# Supplementary Note: Mutations in a Helical Minibinder Against a Phage gp6-like Head-Tail Connector Protein

Target, phage gp6-like head-tail connector protein (Alphaproteobacteria): MPLVSLETLKFRGKIDYTEAQLAVLLADAEAIVIDYLKRPDHGWTESTVPGEVRAAIVRVAVLMLDQTTSDKPVQFLDEGVVALLERHRDPALR

Starting minibinder, 92 residues: SSELRRYIRRLIRRSRNTVRAYNAFLRAAERGEVKLSEDDYRRLARAKRRLKYVIDRTADSPDEEIRRLARELRDIRFDLVVVIARYAAQLQ

Structures and effects alike were computed with a structure prediction model, not measured, and may not reflect real binding.

## 1. Val82Met

The first mutant carried a single mutation in binder helix 3, Val82Met. It was expected to enhance affinity, and Met82 was carried forward. Val82 had only grazed the target's Val24, Leu25 and Asp28, whereas Met82 lay firmly against Leu25 and Asp28. Binder Asp75 also gained a hydrogen bond to the target's Gln21. The longer nonpolar side chain probably filled space that valine left open beside Leu25.

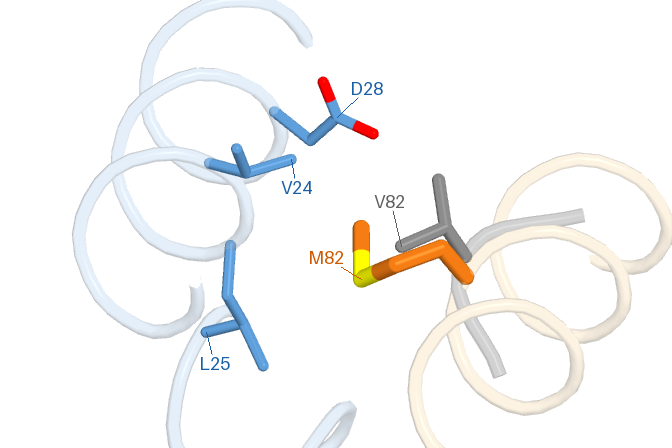
Close-up of Val82Met, with the old side chain in gray, the new one in orange and target residues Val24, Leu25 and Asp28 in blue. The close-ups each come from a single predicted structure, whose polar contacts are dashed; the text follows the consensus of the predictions, so the two can differ.

## 2. Lys48Thr/Arg49Lys/Ala85Met

This mutant changed two neighbors in helix 2, Lys48Thr and Arg49Lys, and one residue in helix 3, Ala85Met. Predicted affinity fell, so the best design so far was kept. Arg49 had hydrogen-bonded to the backbone of the target's Thr69 and formed a salt bridge with Asp71; Lys49 only skimmed that loop. Thr48 lost the slight contact of Lys48 with Gln67 and Thr68. Met85 kept Ala85's contacts with Met64 and Phe76 and added Gln67, while binder Tyr41 gained a hydrogen bond to the backbone of Lys72. The contacts do not show which mutation was responsible.

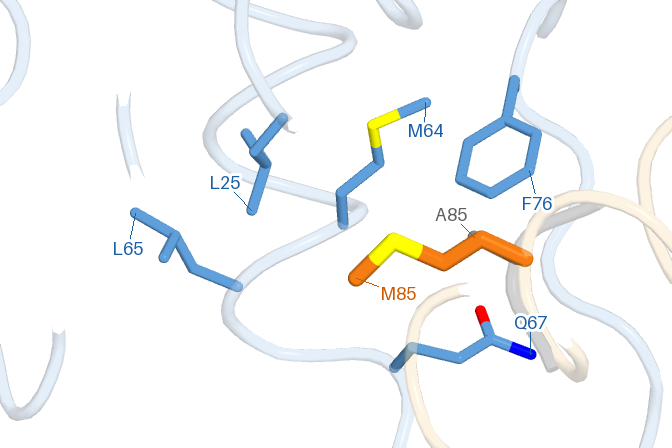
Close-up of Ala85Met with target residues Leu25, Met64, Leu65, Gln67 and Phe76.

## 3. Arg74Met/Asp75Val

Two adjacent charged residues in helix 3 became nonpolar in Arg74Met/Asp75Val. Computed binding went down sharply, and neither mutation was kept. In the best design so far, Arg74 sat loosely near the target's Asp16, and Asp75 hydrogen-bonded to Gln21. The mutant's interface was not modelled with confidence, so its new contacts cannot be read. Neither methionine nor valine can replace those polar interactions, which may account for part of the loss.

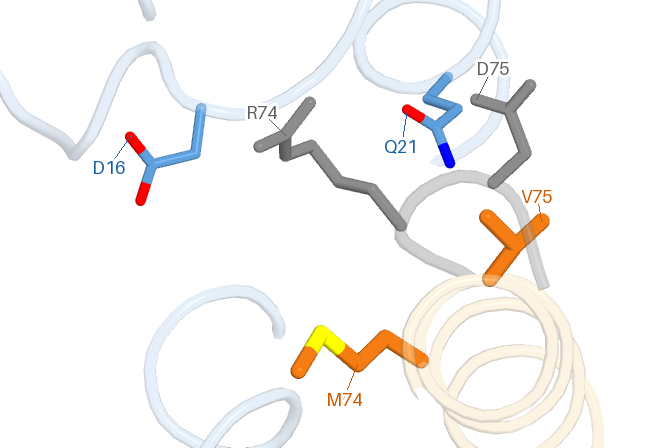
Close-up of Asp75Val and Arg74Met with target residues Asp16 and Gln21.

## 4. Ala85Glu/Leu91Gln

Both mutations, Ala85Glu and Leu91Gln, fell in helix 3. The pair was expected to reduce affinity, and the best design so far stood. Glu85 still touched the target's Met64 and Phe76, as Ala85 had. Gln91, however, lost Leu91's contact with Pro73. In helix 2, Glu38 also came away from Pro73, and Arg42 from Asp71. Glutamine is more polar than leucine and probably suits the proline surface less well, though the effect of Glu85 was not separated.

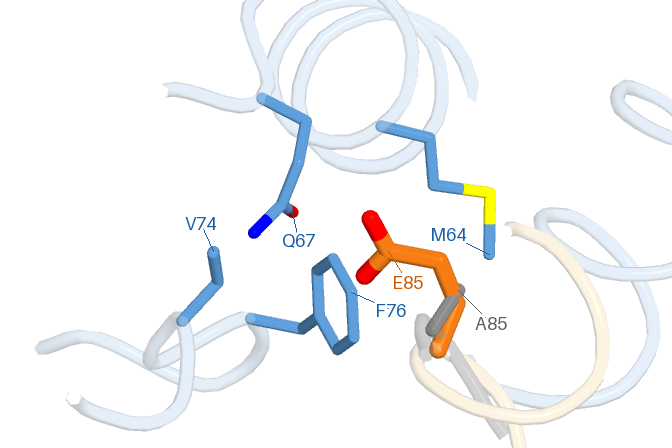
Close-up of Ala85Glu with target residues Met64, Gln67, Val74 and Phe76.

## 5. Met82Phe/Arg86Asn/Ala89Pro

Three helix 3 positions facing the target changed together: Met82Phe, Arg86Asn and Ala89Pro. The mutant was expected to hurt binding badly and was dropped. Beforehand, Met82 rested on the target's Leu25 and Asp28, Arg86 formed a salt bridge with Asp28, and Ala89 touched Phe76. The model gave no reliable placement for the replacements. Asparagine carries no charge and cannot restore the salt bridge, one plausible contributor among the three.

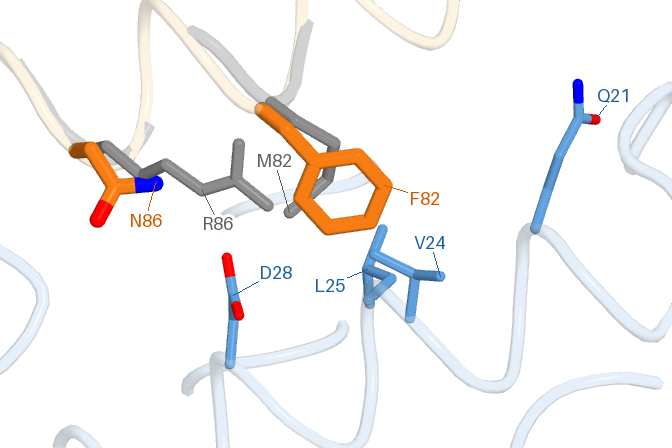
Close-up of Met82Phe and Arg86Asn, laid onto the earlier design's pose, with target residues Gln21, Val24, Leu25 and Asp28.

## 6. Glu38Met/Arg49Lys/Ala89Leu

This mutant combined Glu38Met and Arg49Lys in helix 2 with Ala89Leu in helix 3. Predicted affinity was essentially unchanged, and the best design so far was retained. Met38 stayed against the target's Pro73. Lys49 kept only a light touch on Thr69, while Tyr41 and Arg42 lost Asp71. In exchange, Leu89 reached Ile32 as well as Phe76, and Met82 gained Met64. The added nonpolar contacts may have offset the lost polar ones.

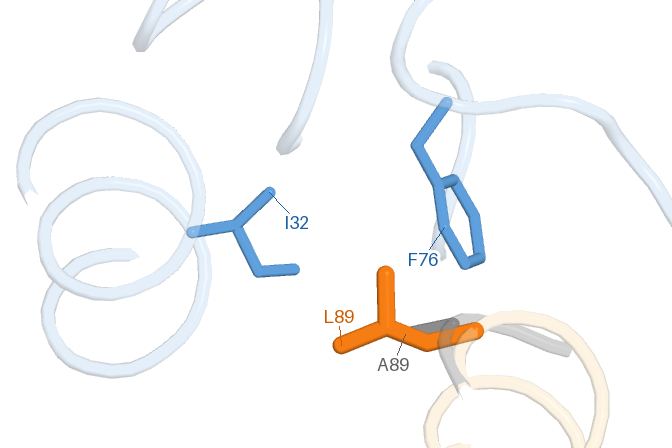
Close-up of Ala89Leu with target residues Ile32 and Phe76.

## 7. Glu38Met/Met82Phe/Ala88Ile

Glu38Met in helix 2 was joined here by Met82Phe and Ala88Ile in helix 3. The modelled interaction became much weaker, and no mutation was carried forward. Glu38 and Ala88 had both touched the target's Pro73, and Met82 had covered Leu25 and Asp28; the new interface could not be modelled confidently. Since Glu38Met also occurred in the unchanged mutant 6, suspicion falls on the bulkier Phe82 and Ile88, but they were not tested apart.

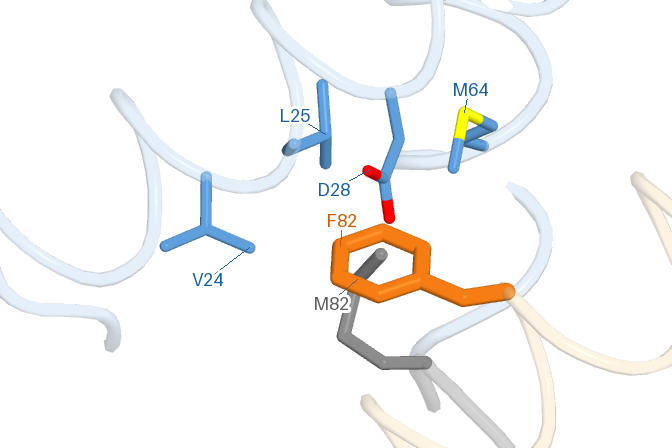
Close-up of Met82Phe with target residues Val24, Leu25, Asp28 and Met64.

## 8. Leu4Ile/Ala21Arg/Arg49Lys

Two helix 1 mutations, Leu4Ile and Ala21Arg, accompanied Arg49Lys in helix 2. No real change in affinity was expected, and the best design so far remained in place. Positions 4 and 21 made no steady target contact before or after. Lys49 still rested on the target's Thr69 but lost Arg49's hydrogen bond to that residue's backbone and its salt bridge with Asp71. Lysine preserves the positive charge, which may be enough here.

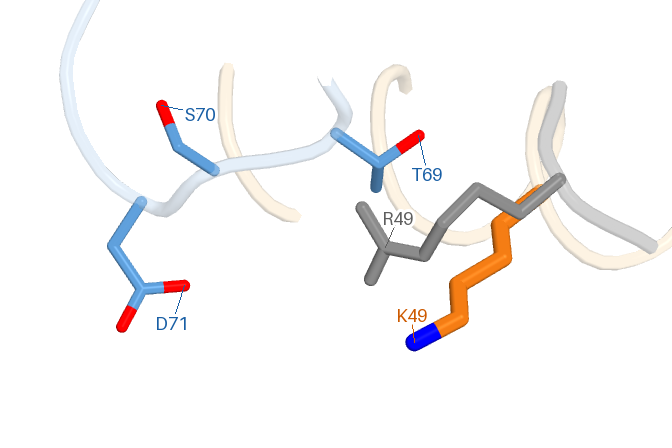
Close-up of Arg49Lys with target residues Thr69, Ser70 and Asp71.

## 9. Ala45Asn/Ala85Tyr/Ala88Leu

Three alanines were replaced: Ala45Asn in helix 2, and Ala85Tyr and Ala88Leu in helix 3. The mutant was expected to reduce affinity and was not kept. Asn45 stayed at the edge of the target's Asp71, as alanine had. Tyr85 held Met64 and Phe76 and added side-chain hydrogen bonds to the backbones of Leu63 and Met64. Leu88, however, moved from Pro73 to Val74 and Phe76, while Glu38 lost Pro73 and Tyr41 lost Asp71 and Lys72. The larger helix 3 side chains may have crowded out these helix 2 contacts.

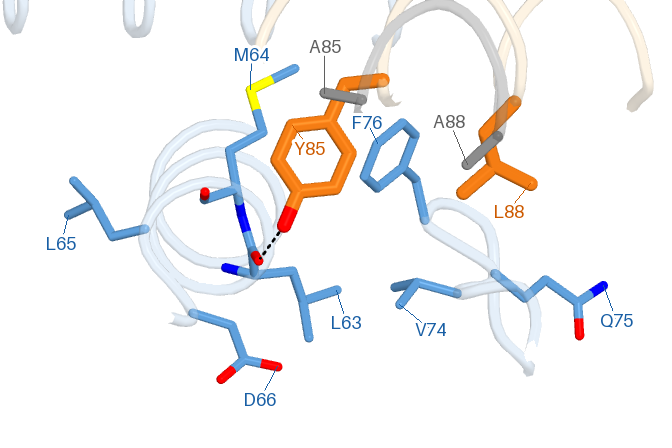
Close-up of Ala85Tyr and Ala88Leu with target residues Leu63, Met64, Leu65, Asp66, Val74, Gln75 and Phe76.

## 10. Glu38Tyr/Lys48Glu/Ala88Tyr

This mutant placed tyrosine at two positions, Glu38Tyr in helix 2 and Ala88Tyr in helix 3, and reversed a charge with Lys48Glu in helix 2. Computed binding dropped heavily, leaving the best design so far unchanged. Glu38 and Ala88 had both contacted the target's Pro73, with Lys48 loosely beside Gln67 and Thr68. No trustworthy interface was predicted for the mutant. Tyrosine is far larger than alanine, so crowding at position 88 is one possible cause.

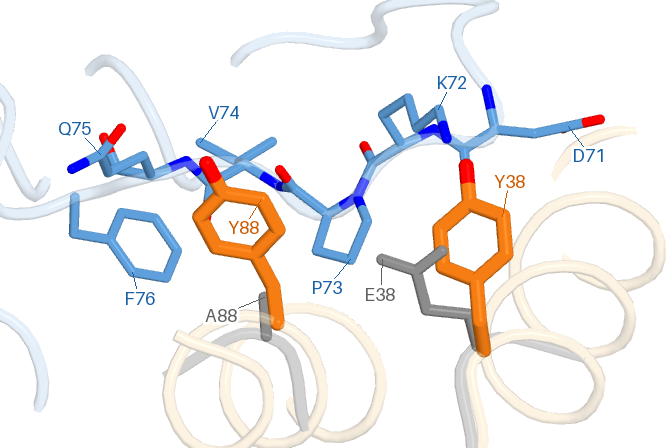
Close-up of Ala88Tyr and Glu38Tyr, laid onto the earlier design's pose, with target residues Asp71, Lys72, Pro73, Val74, Gln75 and Phe76.

## 11. Glu38Arg/Tyr41Phe/Ala89Leu

Helix 2 received Glu38Arg and Tyr41Phe, and helix 3 received Ala89Leu. Predicted affinity fell, and all three mutations were discarded. Arg38 made only marginal contact with the target's Pro73, and Leu91 lost that residue entirely. Phe41 kept Lys72 and Pro73 but not Asp71, which Arg42 also lost. Leu89 added Ile32, Val81 reached Thr68, and the side chains of Lys48 and Arg77 hydrogen-bonded to the backbones of Ser70 and Thr68. The looser hold on Pro73 may have outweighed these gains.

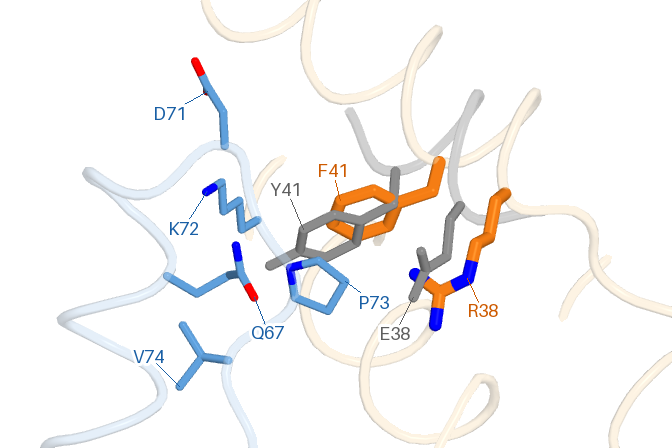
Close-up of Tyr41Phe and Glu38Arg with target residues Gln67, Asp71, Lys72, Pro73 and Val74.

## 12. Ile8Pro/Ala85Asn

Ile8Pro in helix 1 was paired with Ala85Asn in helix 3. The pair was expected to enhance affinity greatly; Pro8 and Asn85 joined Met82 in the best design so far. Position 8 had no steady target contact in either version. Asn85 kept the target's Met64 and Phe76, added Gln67, and made a side-chain hydrogen bond to the backbone of Met64. Met82 also gained Val24. Asparagine's small polar amide plausibly suits this spot, but the contribution of Pro8 was not isolated.

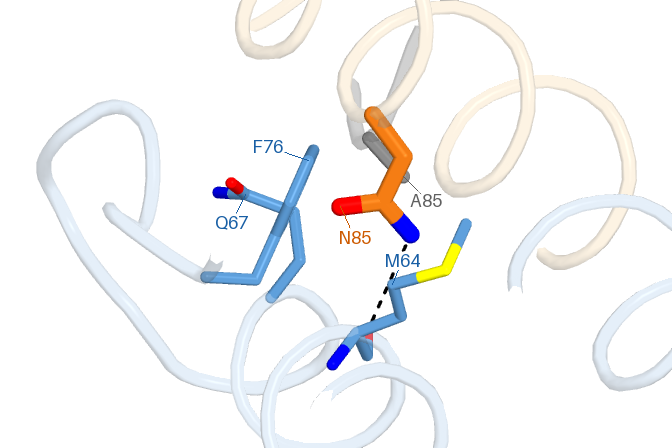
Close-up of Ala85Asn with target residues Met64, Gln67 and Phe76.

## 13. Ala88Gly/Ala89Val

Two neighboring helix 3 alanines changed in Ala88Gly/Ala89Val. The mutant was expected to hurt binding, and the best design so far was kept. Ala88 had touched the target's Pro73 and Phe76; Gly88 touched neither steadily. Val89 held Ile32 and Phe76, just as Ala89 had. Glycine has no side chain to cover the proline, the likeliest explanation from the contacts.

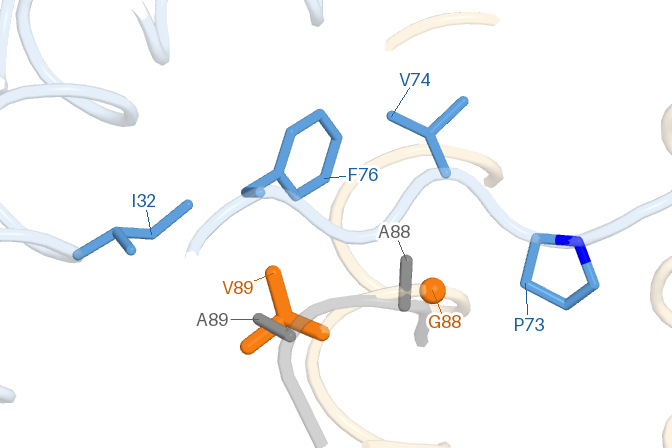
Close-up of Ala89Val and Ala88Gly with target residues Ile32, Pro73, Val74 and Phe76.

## 14. Asn85Gln/Tyr87His/Ala89Leu

All three mutations, Asn85Gln, Tyr87His and Ala89Leu, lay in helix 3. The modelled interaction grew far weaker, and none was retained. The binder shifted on the target. Gln85 kept Phe76 but lost Met64, including the backbone hydrogen bond, and Gln67. His87 lost Tyr87's contact with Pro73, as did Tyr41, and Leu89 held Ile32 but not Phe76. Met82 let go of Val24 and Asp28. New contacts from Lys52 to Ser70 and Arg74 to Tyr17, plus an Arg77 salt bridge with Asp71, did not compensate. Glutamine's extra length may have contributed to the shift.

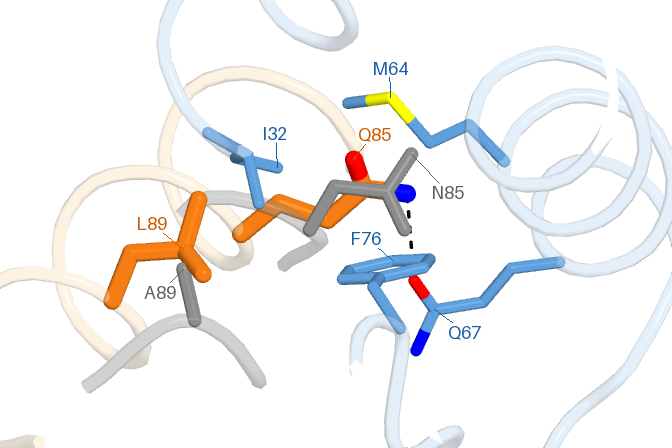
Close-up of Asn85Gln and Ala89Leu with target residues Ile32, Met64, Gln67 and Phe76.

## 15. Phe78Trp/Asn85Asp/Arg86Lys

Three helix 3 contact residues were altered: Phe78Trp, Asn85Asp and Arg86Lys. The combination was expected to reduce affinity severely and was rejected. Phe78 had covered the target's Tyr17 and Gln21, Asn85 had bonded to the backbone of Met64, and Arg86 had paired with Asp28. The new contacts were too uncertain to interpret. Aspartate puts a negative charge where a neutral amide had fitted, which may be part of the problem.

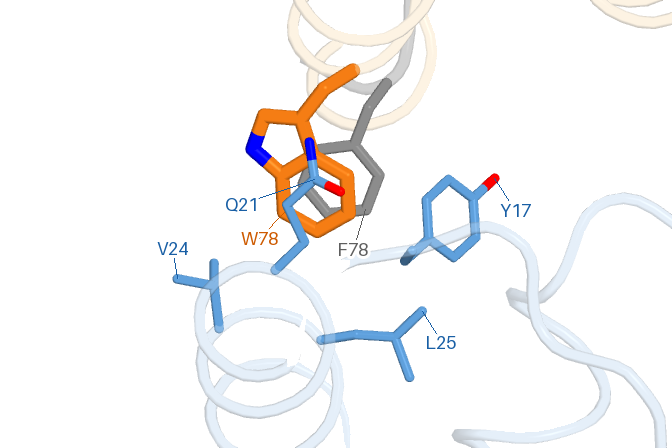
Close-up of Phe78Trp with target residues Tyr17, Gln21, Val24 and Leu25.

## 16. Ile66Val/Ile76Val/Met82Ile

This mutant held three nonpolar exchanges in helix 3: Ile66Val, Ile76Val and Met82Ile. Predicted affinity rose, and all three were carried forward alongside Pro8 and Asn85. Positions 66 and 76 had no steady target contact before or after. Ile82 kept the target's Val24 and Leu25 but gave up Asp28. A compact nonpolar side chain probably suits Val24 and Leu25, and losing a charged neighbor may cost it little. The three effects remain unseparated.

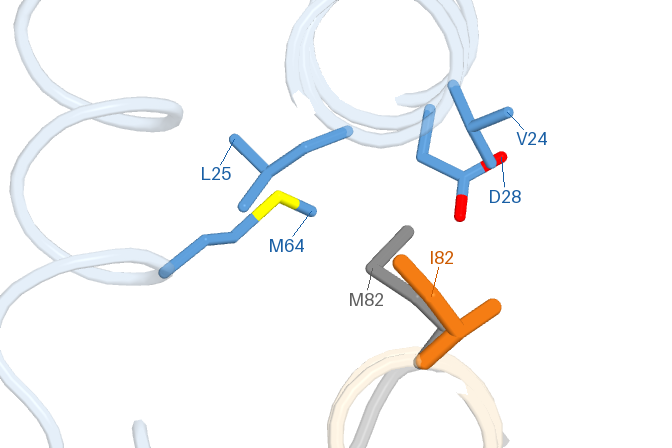
Close-up of Met82Ile with target residues Val24, Leu25, Asp28 and Met64.

## 17. Phe78Met

Phe78Met, in helix 3, was tested alone. It was expected to reduce affinity, so Phe78 stayed. Met78 still touched the target's Tyr17 and Gln21. Gln21 also gained hydrogen bonds from the Asp75 backbone and the Asp79 side chain, and contact with Ile82. Against that, Ile82 lost Leu25 and Glu38 lost Pro73. Methionine lacks the aromatic ring of phenylalanine, a plausible reason for the decline.

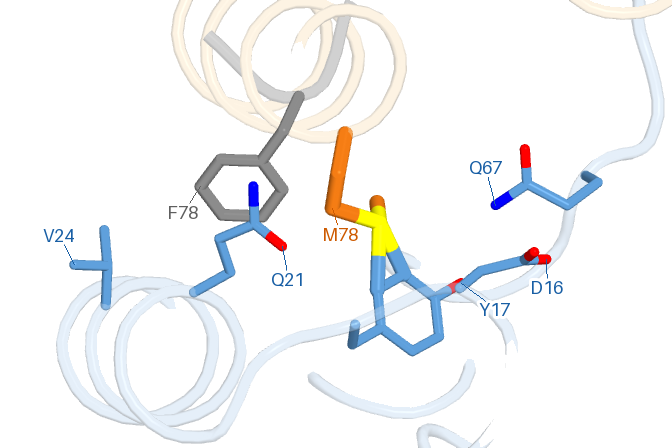
Close-up of Phe78Met with target residues Asp16, Tyr17, Gln21, Val24 and Gln67.

## 18. Arg42Leu/Ala89Met

Arg42Leu in helix 2 was combined with Ala89Met in helix 3. Computed binding went down, and neither mutation was kept. Leu42 still touched the target's Asp71, while Met89 spread over Asp28, Ile32, Met64 and Phe76. Phe78 gained Leu25, and Ala88 and Gln92 gained Phe76, but Glu38 lost Pro73. Leucine cannot offer Asp71 the opposite charge that arginine does, which may have mattered more than the added contacts.

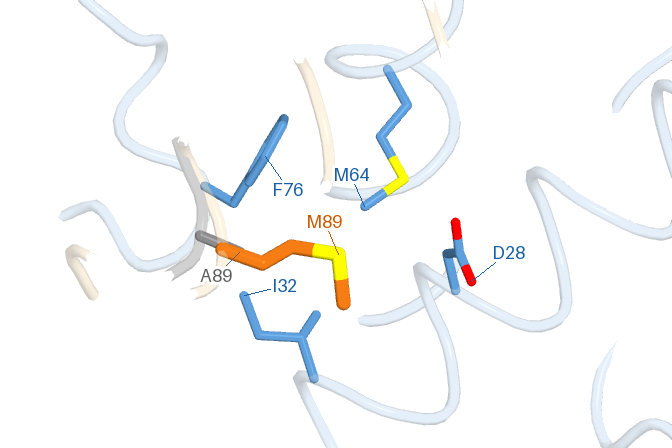
Close-up of Ala89Met with target residues Asp28, Ile32, Met64 and Phe76.

## Final design

The best design overall was mutant 16, which differs from the start by Ile8Pro, Ile66Val, Ile76Val, Val82Ile and Ala85Asn. Its predicted affinity was far above that of the starting minibinder, and its interface was modelled with confidence.

Final minibinder: SSELRRYPRRLIRRSRNTVRAYNAFLRAAERGEVKLSEDDYRRLARAKRRLKYVIDRTADSPDEEVRRLARELRDVRFDLVIVINRYAAQLQ

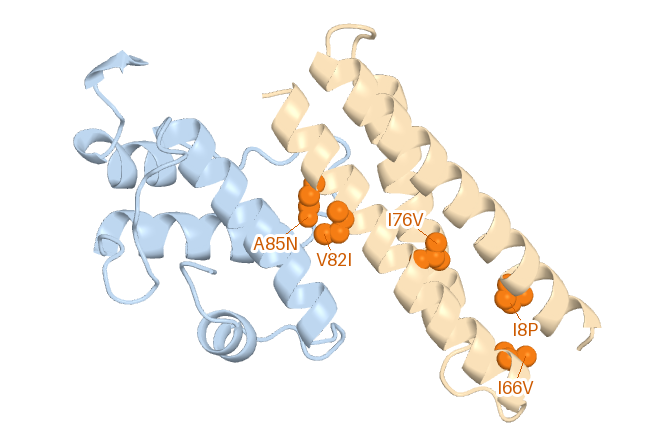
The whole final complex, with the target in pale blue, the binder in pale orange and the side chains that differ from the start as orange spheres.

## What this target wants from a binder

The predictions favor a helix 3 that presents nonpolar side chains to the target's Val24 and Leu25. At position 82, methionine improved on valine by itself, and isoleucine did well in company; both mutants with phenylalanine there fell sharply. Position 78 favors phenylalanine: methionine alone was worse, and tryptophan appeared in a much weaker combination.

Position 85 favors asparagine, near Met64 and Phe76. Methionine, glutamate, tyrosine, glutamine and aspartate all appeared in weaker mutants, though never alone. Arginine at 86 is worth keeping opposite Asp28, with the same caveat.

Pro73 needs steady cover from Glu38, Tyr41, Ala88 and Leu91. Every mutant that visibly lost contact with it was predicted to be weaker. Alanine is the safest choice at 88, since glycine and larger residues all accompanied losses. At 89, enlarging alanine brought more contacts at times but never a predicted gain.

Near Asp71, positive charge is favored at 42 and 49, and lysine can probably replace Arg49. Stripping the charges from 74 and 75 together is best avoided. Pro8, Val66 and Val76 touch nothing steadily, so their share in the gains remains open.